Changing a minibinder against an ArsR family transcriptional regulator

The target was a bacterial ArsR family transcriptional regulator, possibly a single domain of it.

Target sequence: MAKDLLNILKCLCDENRLRMLCLLRKKPLFVCEIESILKMNQSNVSKHLAKLKDNEIINSEKESQFVKYIINEEIIKKYPFINDIIEEALKFEKCKKDMEILNSIKSSGIFICKTKK

Starting binder sequence: GLEDLEKARRILQELLRKMEEILRNNPDPDEQRRQEERVIEELEKKNGPDWKKEIAEIFPALEGKDFPLFLLIIKALLKAYEAEVAKAKQQQ

Predicted starting complex, target first:
Amino acid sequence: MAKDLLNILKCLCDENRLRMLCLLRKKPLFVCEIESILKMNQSNVSKHLAKLKDNEIINSEKESQFVKYIINEEIIKKYPFINDIIEEALKFEKCKKDMEILNSIKSSGIFICKTKK
Amino acid sequence: GLEDLEKARRILQELLRKMEEILRNNPDPDEQRRQEERVIEELEKKNGPDWKKEIAEIFPALEGKDFPLFLLIIKALLKAYEAEVAKAKQQQ
């Protein structure tokens, strides 16, 4: 049995991490955007994102002075069931509401991350 | 190995069947949780210490979660093991 498969499944046993994956499946996001949509503080969001990154489910990219997170398509190729899990998670009411907020932000074109001075 | 993967798959199939039965027969979330605990104890007695080998760390991660999340993860886990069994058989 692939040890990384088991660790990935354990990582997916959390409602908040599933909510983050539902958002990131749609588009890459900055931490501050995830904080705003999920209404979670930075410490909790960063902790969960670190777990997802440690299991290679997401990657991070530095864009200017901010960090942006994206789905790791290589792990999706290796384990296609991850997409199936995300699709099922989208049926949860919290995930539906999160996606509505995300779509609202896209329509308004609002950048909600604060610029570091 | 393949033998361990098939054992885990069969245990998950039984767990899923029993969880779906709990959902159908028990609308009360507190009773669902009590019945879930009983099913896990029965599986441990039936399969001995080996039943938890590859899935043992998953159940602690699911402890205290609501039943729809638990059921979703068990369904997903079964699907993952079915795929892994198929891959292992092709590599033999």
């Amino acid at each position: 049995m692939a040890k990384d498969l088991l660790n990935i499944l354990k990582c997916l046993c959390d409602e908040n991490r599933l909510r983050m994956l539902c958002l990131l499946r749609k588009k890459p996001l900055f931490v501050c955007e995830i904080e705003s949509i999920l209404k979670m503080n930075q410490s909790n969001v960063s902790k969960h994102l670190a777990k997802l990154k440690d299991n290679e489910i997401i990657n991070s990219e530095k864009e200017s002075q901010f960090v942006k997170y994206i789905i790791n398509e290589e792990i999706i190729k290796k384990y296609p069931f991850i997409n199936d899990i995300i699709e099922e998670a989208l049926k949860f009411e919290k995930c539906k509401k999160d996606m509505e907020i995300l779509n609202s932000i896209k329509s308004s074109g609002i950048f909600i991350c604060k610029t570091k001075k | 190995g393949l033998e361990d993967l098939e054992k885990a798959r069969r245990i998950l199939q039984e767990l899923l069947r029993k969880m779906e039965e709990i959902l159908r027969n028990n609308p009360d979330p507190d009773e669902q949780r009590r019945q879930e605990e009983r099913v896990i104890e029965e599986l441990e007695k039936k399969n001995g210490p080996d039943w938890k080998k590859e899935i043992a760390e998953i159940f602690p991660a699911l402890e205290g979660k609501d039943f729809p999340l638990f059921l979703l993860i068990i369904k997903a886990l079964l699907k993952a093991y079915e795929a892994e069994v198929a891959k292992a058989k092709q590599q033999q």

Binding was never measured; every structure and outcome here came from computational prediction.

The first trial made four changes in the binder: E54L, E57R, A61V and P68D. Glu54 had rested on target Met1, Glu57 had formed a salt bridge with Lys10, Ala61 had met Cys13, and Pro68 had grazed Phe92. Together they were predicted to destabilize the complex, and the starting design remained the parent, the best so far. No reliable pose emerged. Arginine facing a lysine may have been repelled, but no change was isolated.

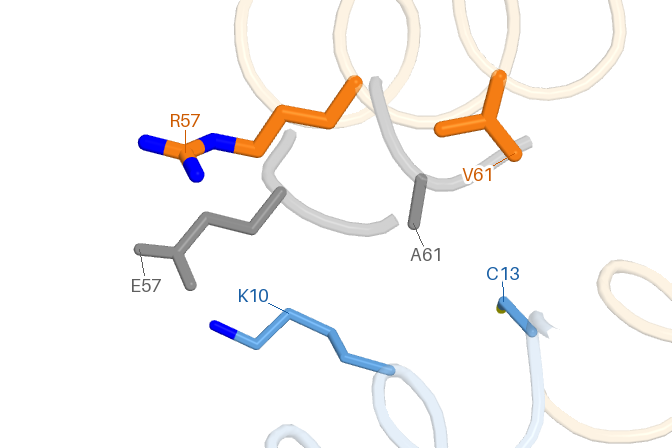
E57R and A61V laid onto the parent's pose by target Lys10 and Cys13, with old side chains gray, new ones orange and target residues blue. In every panel, a dashed line is a polar contact in that particular model; some don't hold up in repeat predictions, and the text doesn't count them.

Trial 2 paired E54L with L72A. Binder Glu54 lay in a loop against target Met1, and Leu72, on helix 4, against Glu88, Ala89 and Phe92. The predicted verdict was an impaired binder, which was dropped. Its placement was uncertain, though alanine probably could not fill the leucine's space.

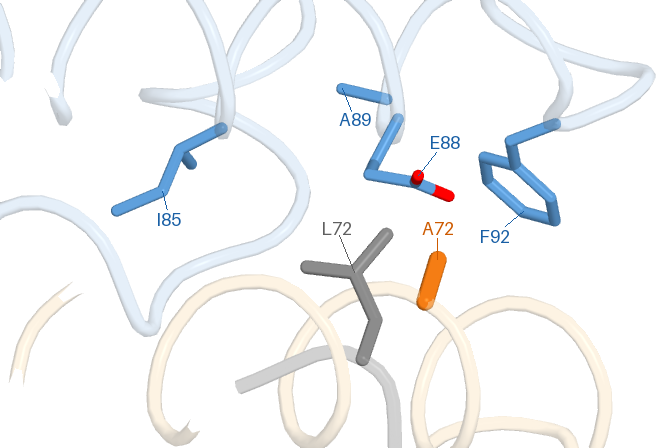
L72A beside target Ile85, Glu88, Ala89 and Phe92.

Trial 3 made I58W in binder helix 3, where isoleucine sat against target Leu6 and Leu9. The modelled hold on the target stayed about the same, and the parent stood. Tryptophan touched Leu6 and Lys10 in a shifted pose, apparently trading one contact for another.

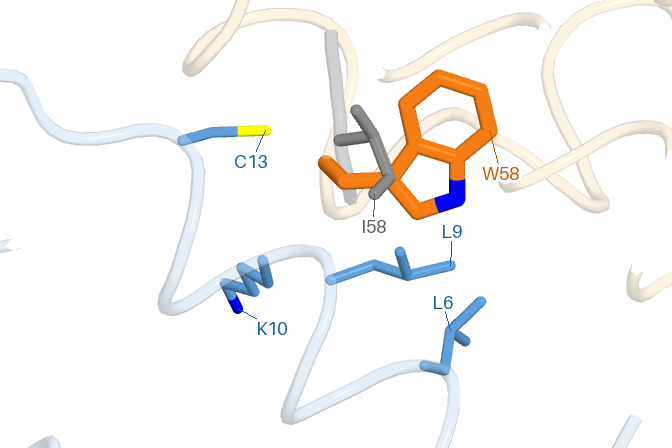
I58W with target Leu6, Leu9, Lys10 and Cys13.

Trial 4 combined L77A and Y81D on binder helix 4, whose original side chains met target Leu9 and Met1, respectively. Predicted recognition was poorer than the parent's, so neither was kept. The variant could not be placed confidently, perhaps because both changes removed nonpolar surface facing hydrophobic residues.

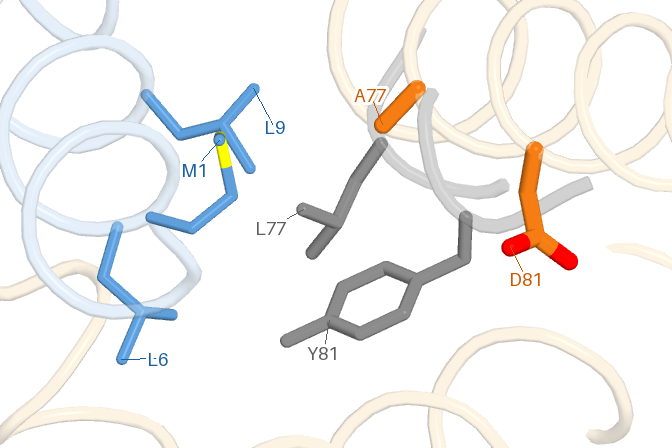
L77A and Y81D near target Met1, Leu6 and Leu9.

Trial 5 made E54L, E57R, A61V and L69I, at binder positions touching target Met1, Lys10, Cys13 and Phe92, respectively. Computed affinity slipped, and the set was discarded. With no dependable pose, the three changes shared with trial 1 were suspects, but could not be told apart.

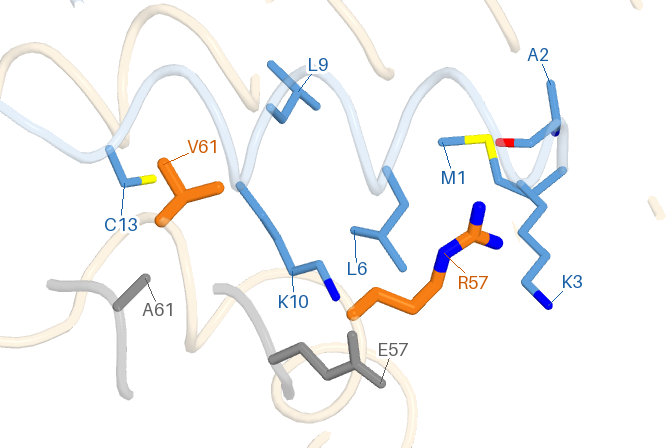
E57R and A61V laid onto the parent's pose near target Leu6, Leu9, Lys10 and Cys13.

Trial 6 made K53S and E54D in the loop before binder helix 3. Lys53 had no lasting target contact, while Glu54 lay on Met1. Expected affinity rose, and this variant became the parent. Ser53 stayed clear of the target, and Asp54 touched Leu6 as well as Met1. Shorter side chains may have helped the loop settle, though neither was tested alone.

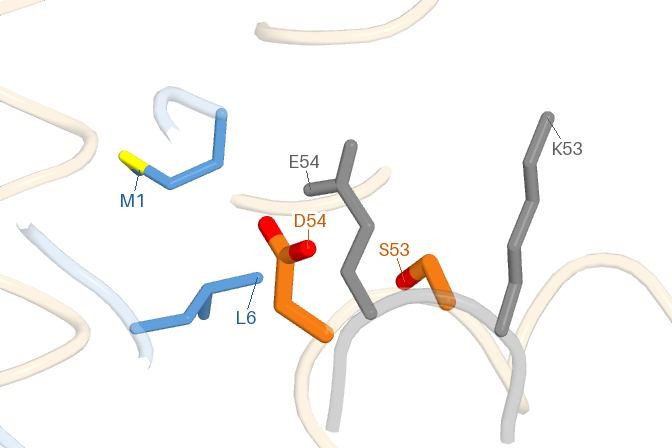
E54D and K53S with target Met1 and Leu6.

Trial 7 brought together E57G, L62A, L72H and E84D. Binder Glu57 had bridged to target Lys3 and Lys10, Leu62 had met Cys13, Leu72 had covered Ile85, Glu88 and Phe92, and Glu84 had brushed Met1. The set destabilized the modelled complex and was rejected. In a shifted pose, Gly57 lost its contacts, Ala62 scarcely reached Cys13, and His72 kept only Glu88. New contacts, including a hydrogen bond from Asp84 to the Met1 backbone, apparently did not compensate.

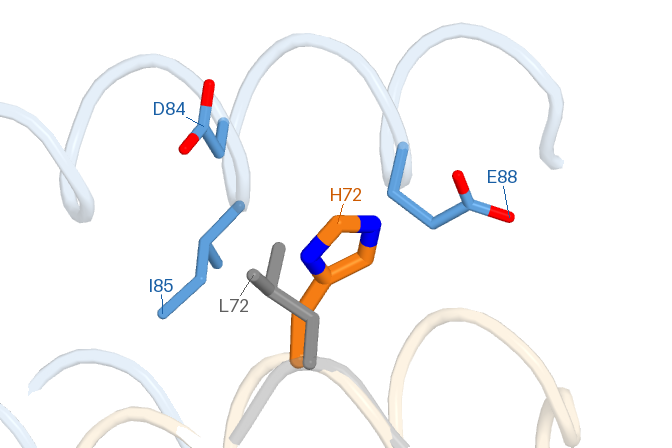
L72H near target Asp84, Ile85 and Glu88, with the old binder laid onto the new pose.

Trial 8 made L5E, E20Q, A56D and P68D. Of these binder residues, only Pro68, on helix 4, consistently touched the target, at Phe92. The prediction was an improved binder, and all four were carried forward. Asp68 still met Phe92 and Glu5 grazed Met1, while binder Ala80 gained Met1 and Leu77 lost Leu9. These small differences did not explain the gain.

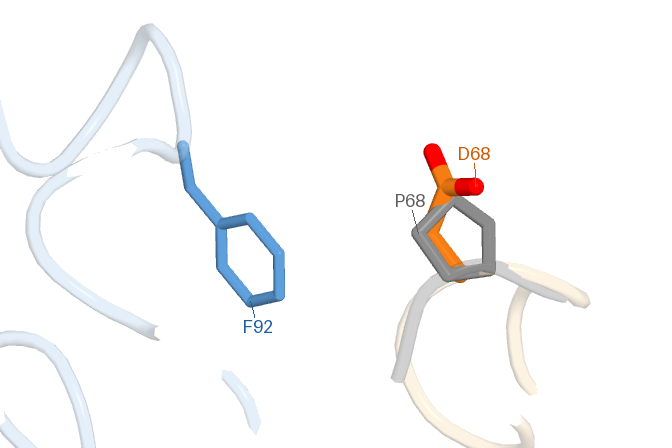
P68D beside target Phe92.

Trial 9 made E57Q alone. This glutamate on binder helix 3 formed salt bridges with target Lys3 and Lys10 and lay against Leu6. The predicted hold loosened greatly, and the parent stood. No trustworthy pose was found. Glutamine has a similar size but no charge, so this parent may have relied on the attraction to the lysines.

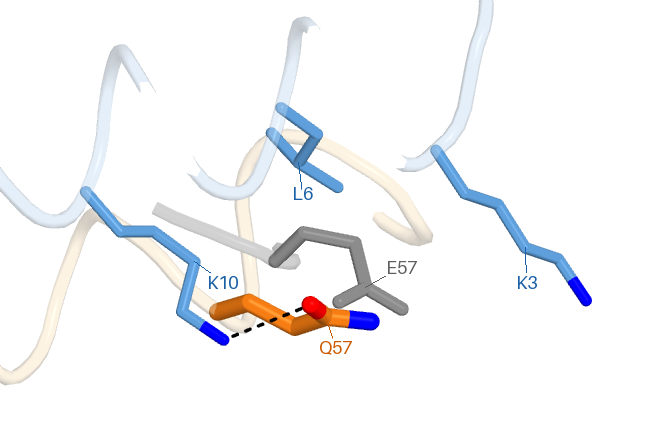
E57Q with target Lys3, Leu6 and Lys10.

Trial 10 combined E57Q, A61V, K65T and L72A. Binder Glu57 had paired with target Lys3 and Lys10, Ala61 had met Cys13, Lys65 had bridged to Asp14, and Leu72 had contacted Leu18, Ile85, Glu88, Ala89 and Phe92. Modelled recognition was far poorer, and nothing was kept. The pose was unresolved, and since E57Q alone had been very costly in this parent, little could be learned about the others.

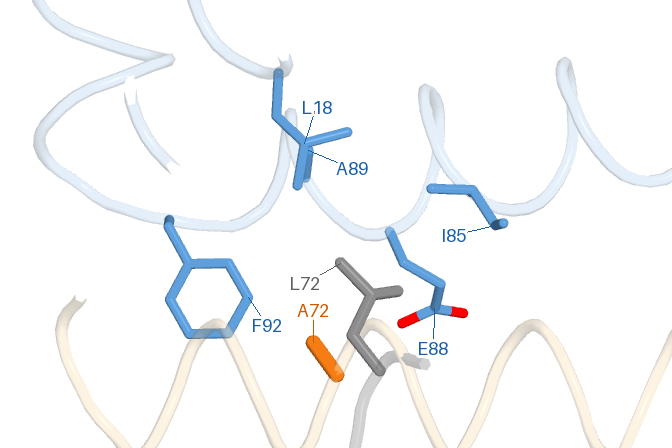
L72A among target Leu18, Ile85, Glu88, Ala89 and Phe92.

Trial 11 made L69I and A83F on binder helix 4. Leu69 had lain against target Asp14, and Ala83 had no regular partner. Predicted affinity climbed, giving a new parent. Ile69 met Cys13 and Glu15, Phe83 reached Tyr79 and Phe81, and binder Leu77 regained Leu9. Packing among aromatic rings plausibly helped, although the two changes were not separated.

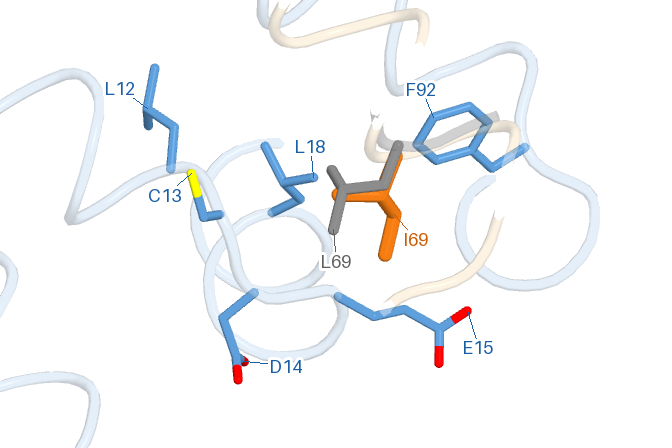
L69I near target Cys13, Asp14, Glu15 and Phe92.

Trial 12 paired E57Q with A80M. Binder Glu57 bridged to target Lys10, and Ala80, on helix 4, nestled against Met1, Leu5 and Phe81. Expected affinity fell sharply, and the pair was dropped. The model gave no firm pose. Methionine may have crowded a snug site, but the lost charge could also have been responsible.

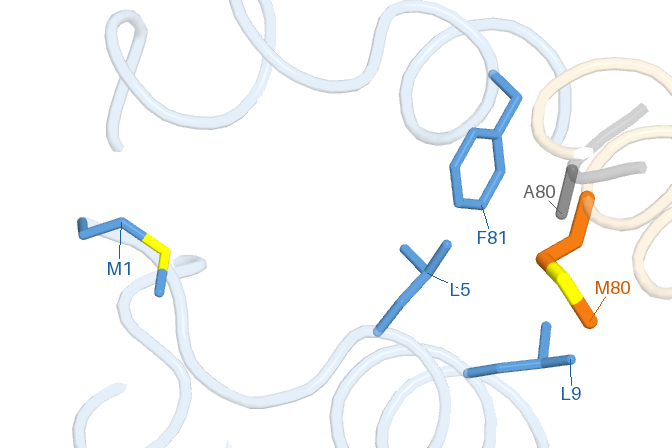
A80M with target Met1, Leu5, Leu9 and Phe81.

Trial 13 made F70W at a position on binder helix 4 with no persistent target contact. It was predicted to stabilize the complex and was adopted. Trp70 also stayed off the target, although binder Glu84 gained contact with Met1. Any benefit was probably indirect, perhaps through the binder's own packing.

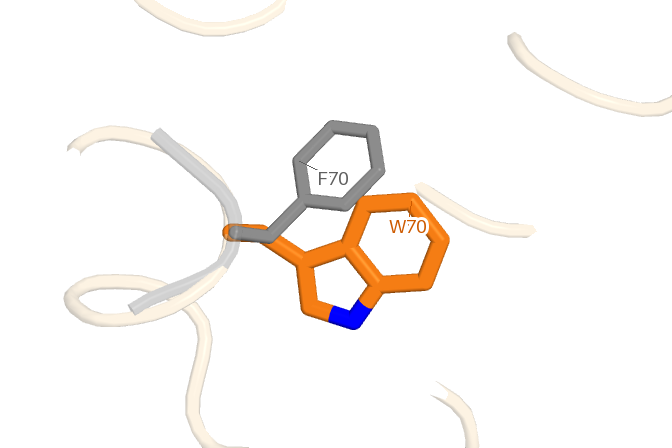
F70W, with no target residue close enough to draw.

Trial 14 made L72A alone, where the binder's leucine rested on target Leu18, Ile85, Glu88 and Phe92. The computed verdict was a severely impaired binder, so leucine stayed. No convincing pose remained. As every variant replacing Leu72 had fared worse, it likely anchored the binder in this mostly hydrophobic patch.

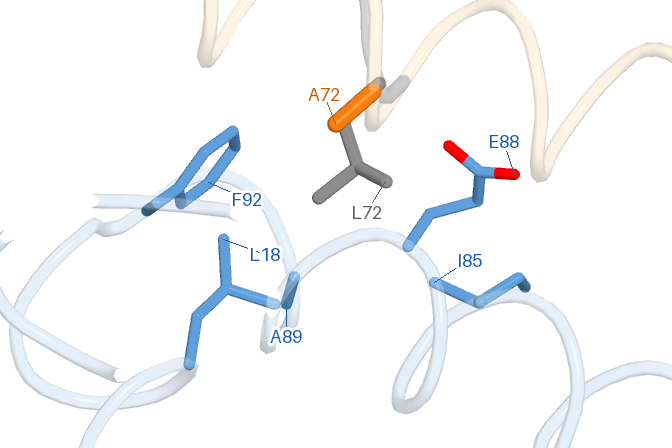
L72A laid onto the parent's pose among target Leu18, Ile85, Glu88, Ala89 and Phe92.

Trial 15 made P60Q in binder helix 3, where the proline had no steady partner on the target. The modelled hold tightened, and the change joined the parent. Gln60 gained no partner, and binder Asp54 lost target Leu6, so contacts offered no explanation. Proline cannot donate a backbone hydrogen bond, and replacing it may have steadied the helix.

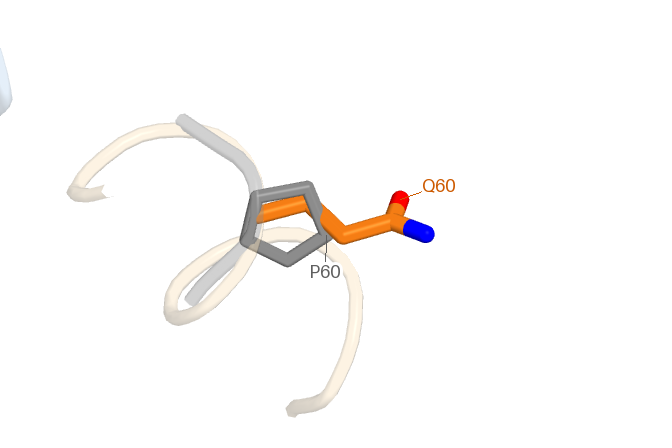
P60Q, with no target residue near enough to show.

Trial 16 made K65T in the loop between binder helices 3 and 4, where lysine formed a salt bridge with target Asp14. Predicted recognition was poorer than the parent's, and lysine was retained. The short, neutral threonine only brushed Cys13, so the missing bridge probably mattered in this setting.

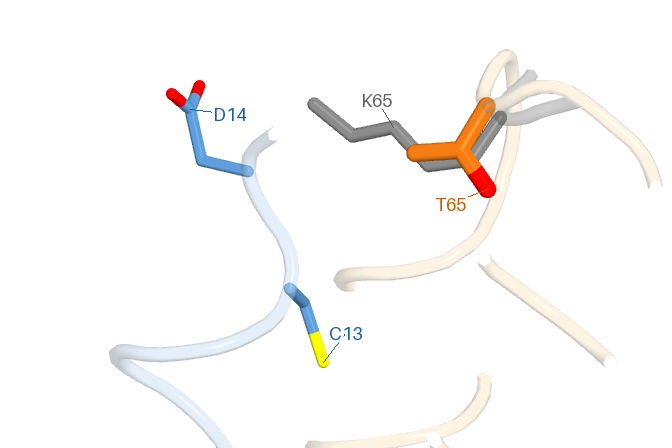
K65T with target Cys13 and Asp14.

Trial 17 made N26V in a binder loop, at a residue with no sustained target contact. Computed affinity was roughly preserved, and the parent stood. Valine made no contact either, consistent with a position outside the interface.

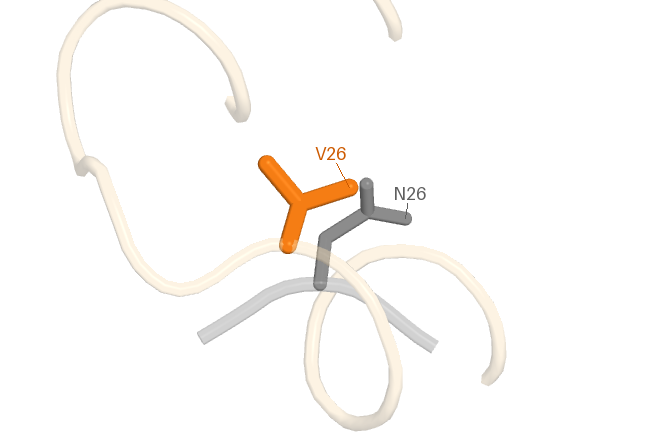
N26V, with no target residue within drawing range.

Trial 18 made A61V alone, where binder helix 3 met target Cys13. Expected affinity held about steady, and alanine stayed. Valine kept the same contact, suggesting room for a slightly larger side chain but no reward for it.

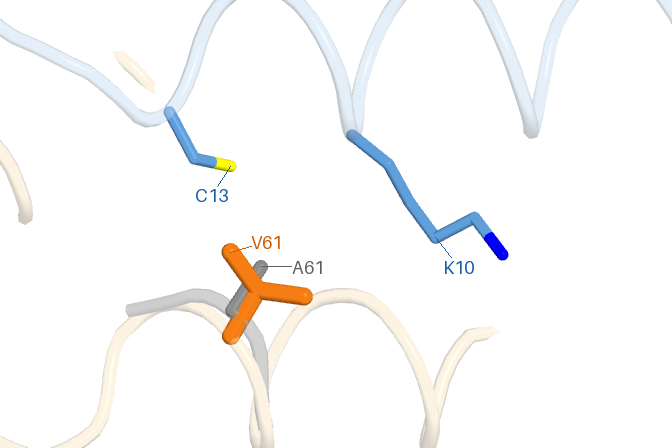
A61V beside target Lys10 and Cys13.

Trial 19 combined E57Q and K65T, at the binder's salt bridges to target Lys10 and Asp14. The pair left the predicted complex about as stable as before and was not adopted. Gln57 hydrogen-bonded to Lys10 and lay against it, Thr65 grazed Cys13, and binder Lys75 lost its bridge to Glu88. The hydrogen bond may have substituted for charge pairing, but the contacts did not explain why two changes that had each been harmful alone were tolerated together in this parent.

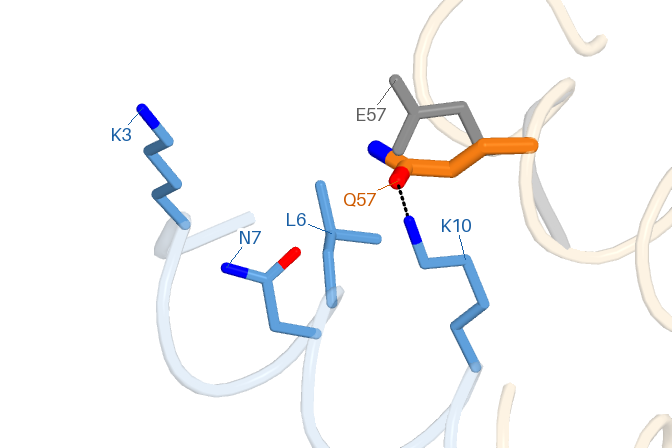
E57Q with target Lys3, Leu6, Asn7 and Lys10.

The best design came from trial 15 and carried L5E, E20Q, K53S, E54D, A56D, P60Q, P68D, L69I, F70W and A83F. It was predicted to bind far better than the start, with a confidently modelled interface.

Final binder sequence: GLEDEEKARRILQELLRKMQEILRNNPDPDEQRRQEERVIEELEKKNGPDWKSDIDEIFQALEGKDFDIWLLIIKALLKAYEFEVAKAKQQQ

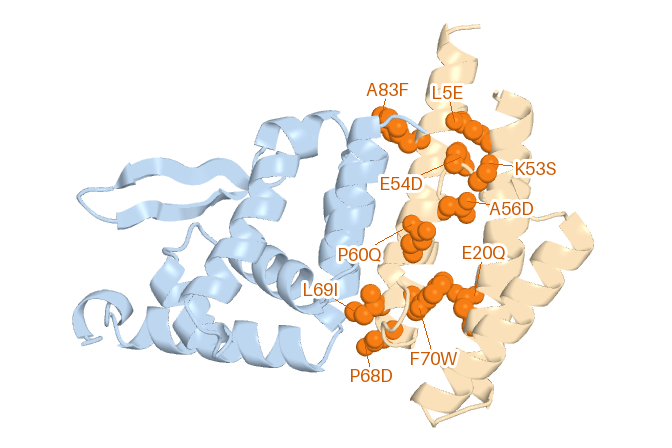
The final complex, with the target pale blue, the binder pale orange and side chains differing from the start as orange spheres.

The predictions favored a largely nonpolar face on binder helices 3 and 4. The clearest requirement was leucine at 72, against target Leu18, Ile85 and Phe92. Binder Ile58 covered target Leu6 and Leu9, while Ala61, Leu62, Ile69 and Ile73 surrounded Cys13. Small binder residues, Ala76 and Ala80, fitted against target Ile85 and Phe81, with binder Tyr81 on Met1 and aromatic Phe83 on Tyr79 and Phe81. Several of these were never tested singly.

Around that face, the predictions favored complementary charges: binder Glu57 opposite target Lys10 and Lys65 opposite Asp14, although their value depended on context. Binder Lys75 and Lys79 made untested bridges to target Glu88 and Asp84. Away from the interface, tryptophan at binder position 70 and glutamine in place of Pro60 were preferred.

The models argued most strongly against shrinking Leu72, and also against neutralizing Glu57 or Lys65 singly. E54L, E57R, L77A, Y81D and A80M appeared only in losing combinations and so warranted caution, while extra bulk at 58 or 61 brought no predicted gain.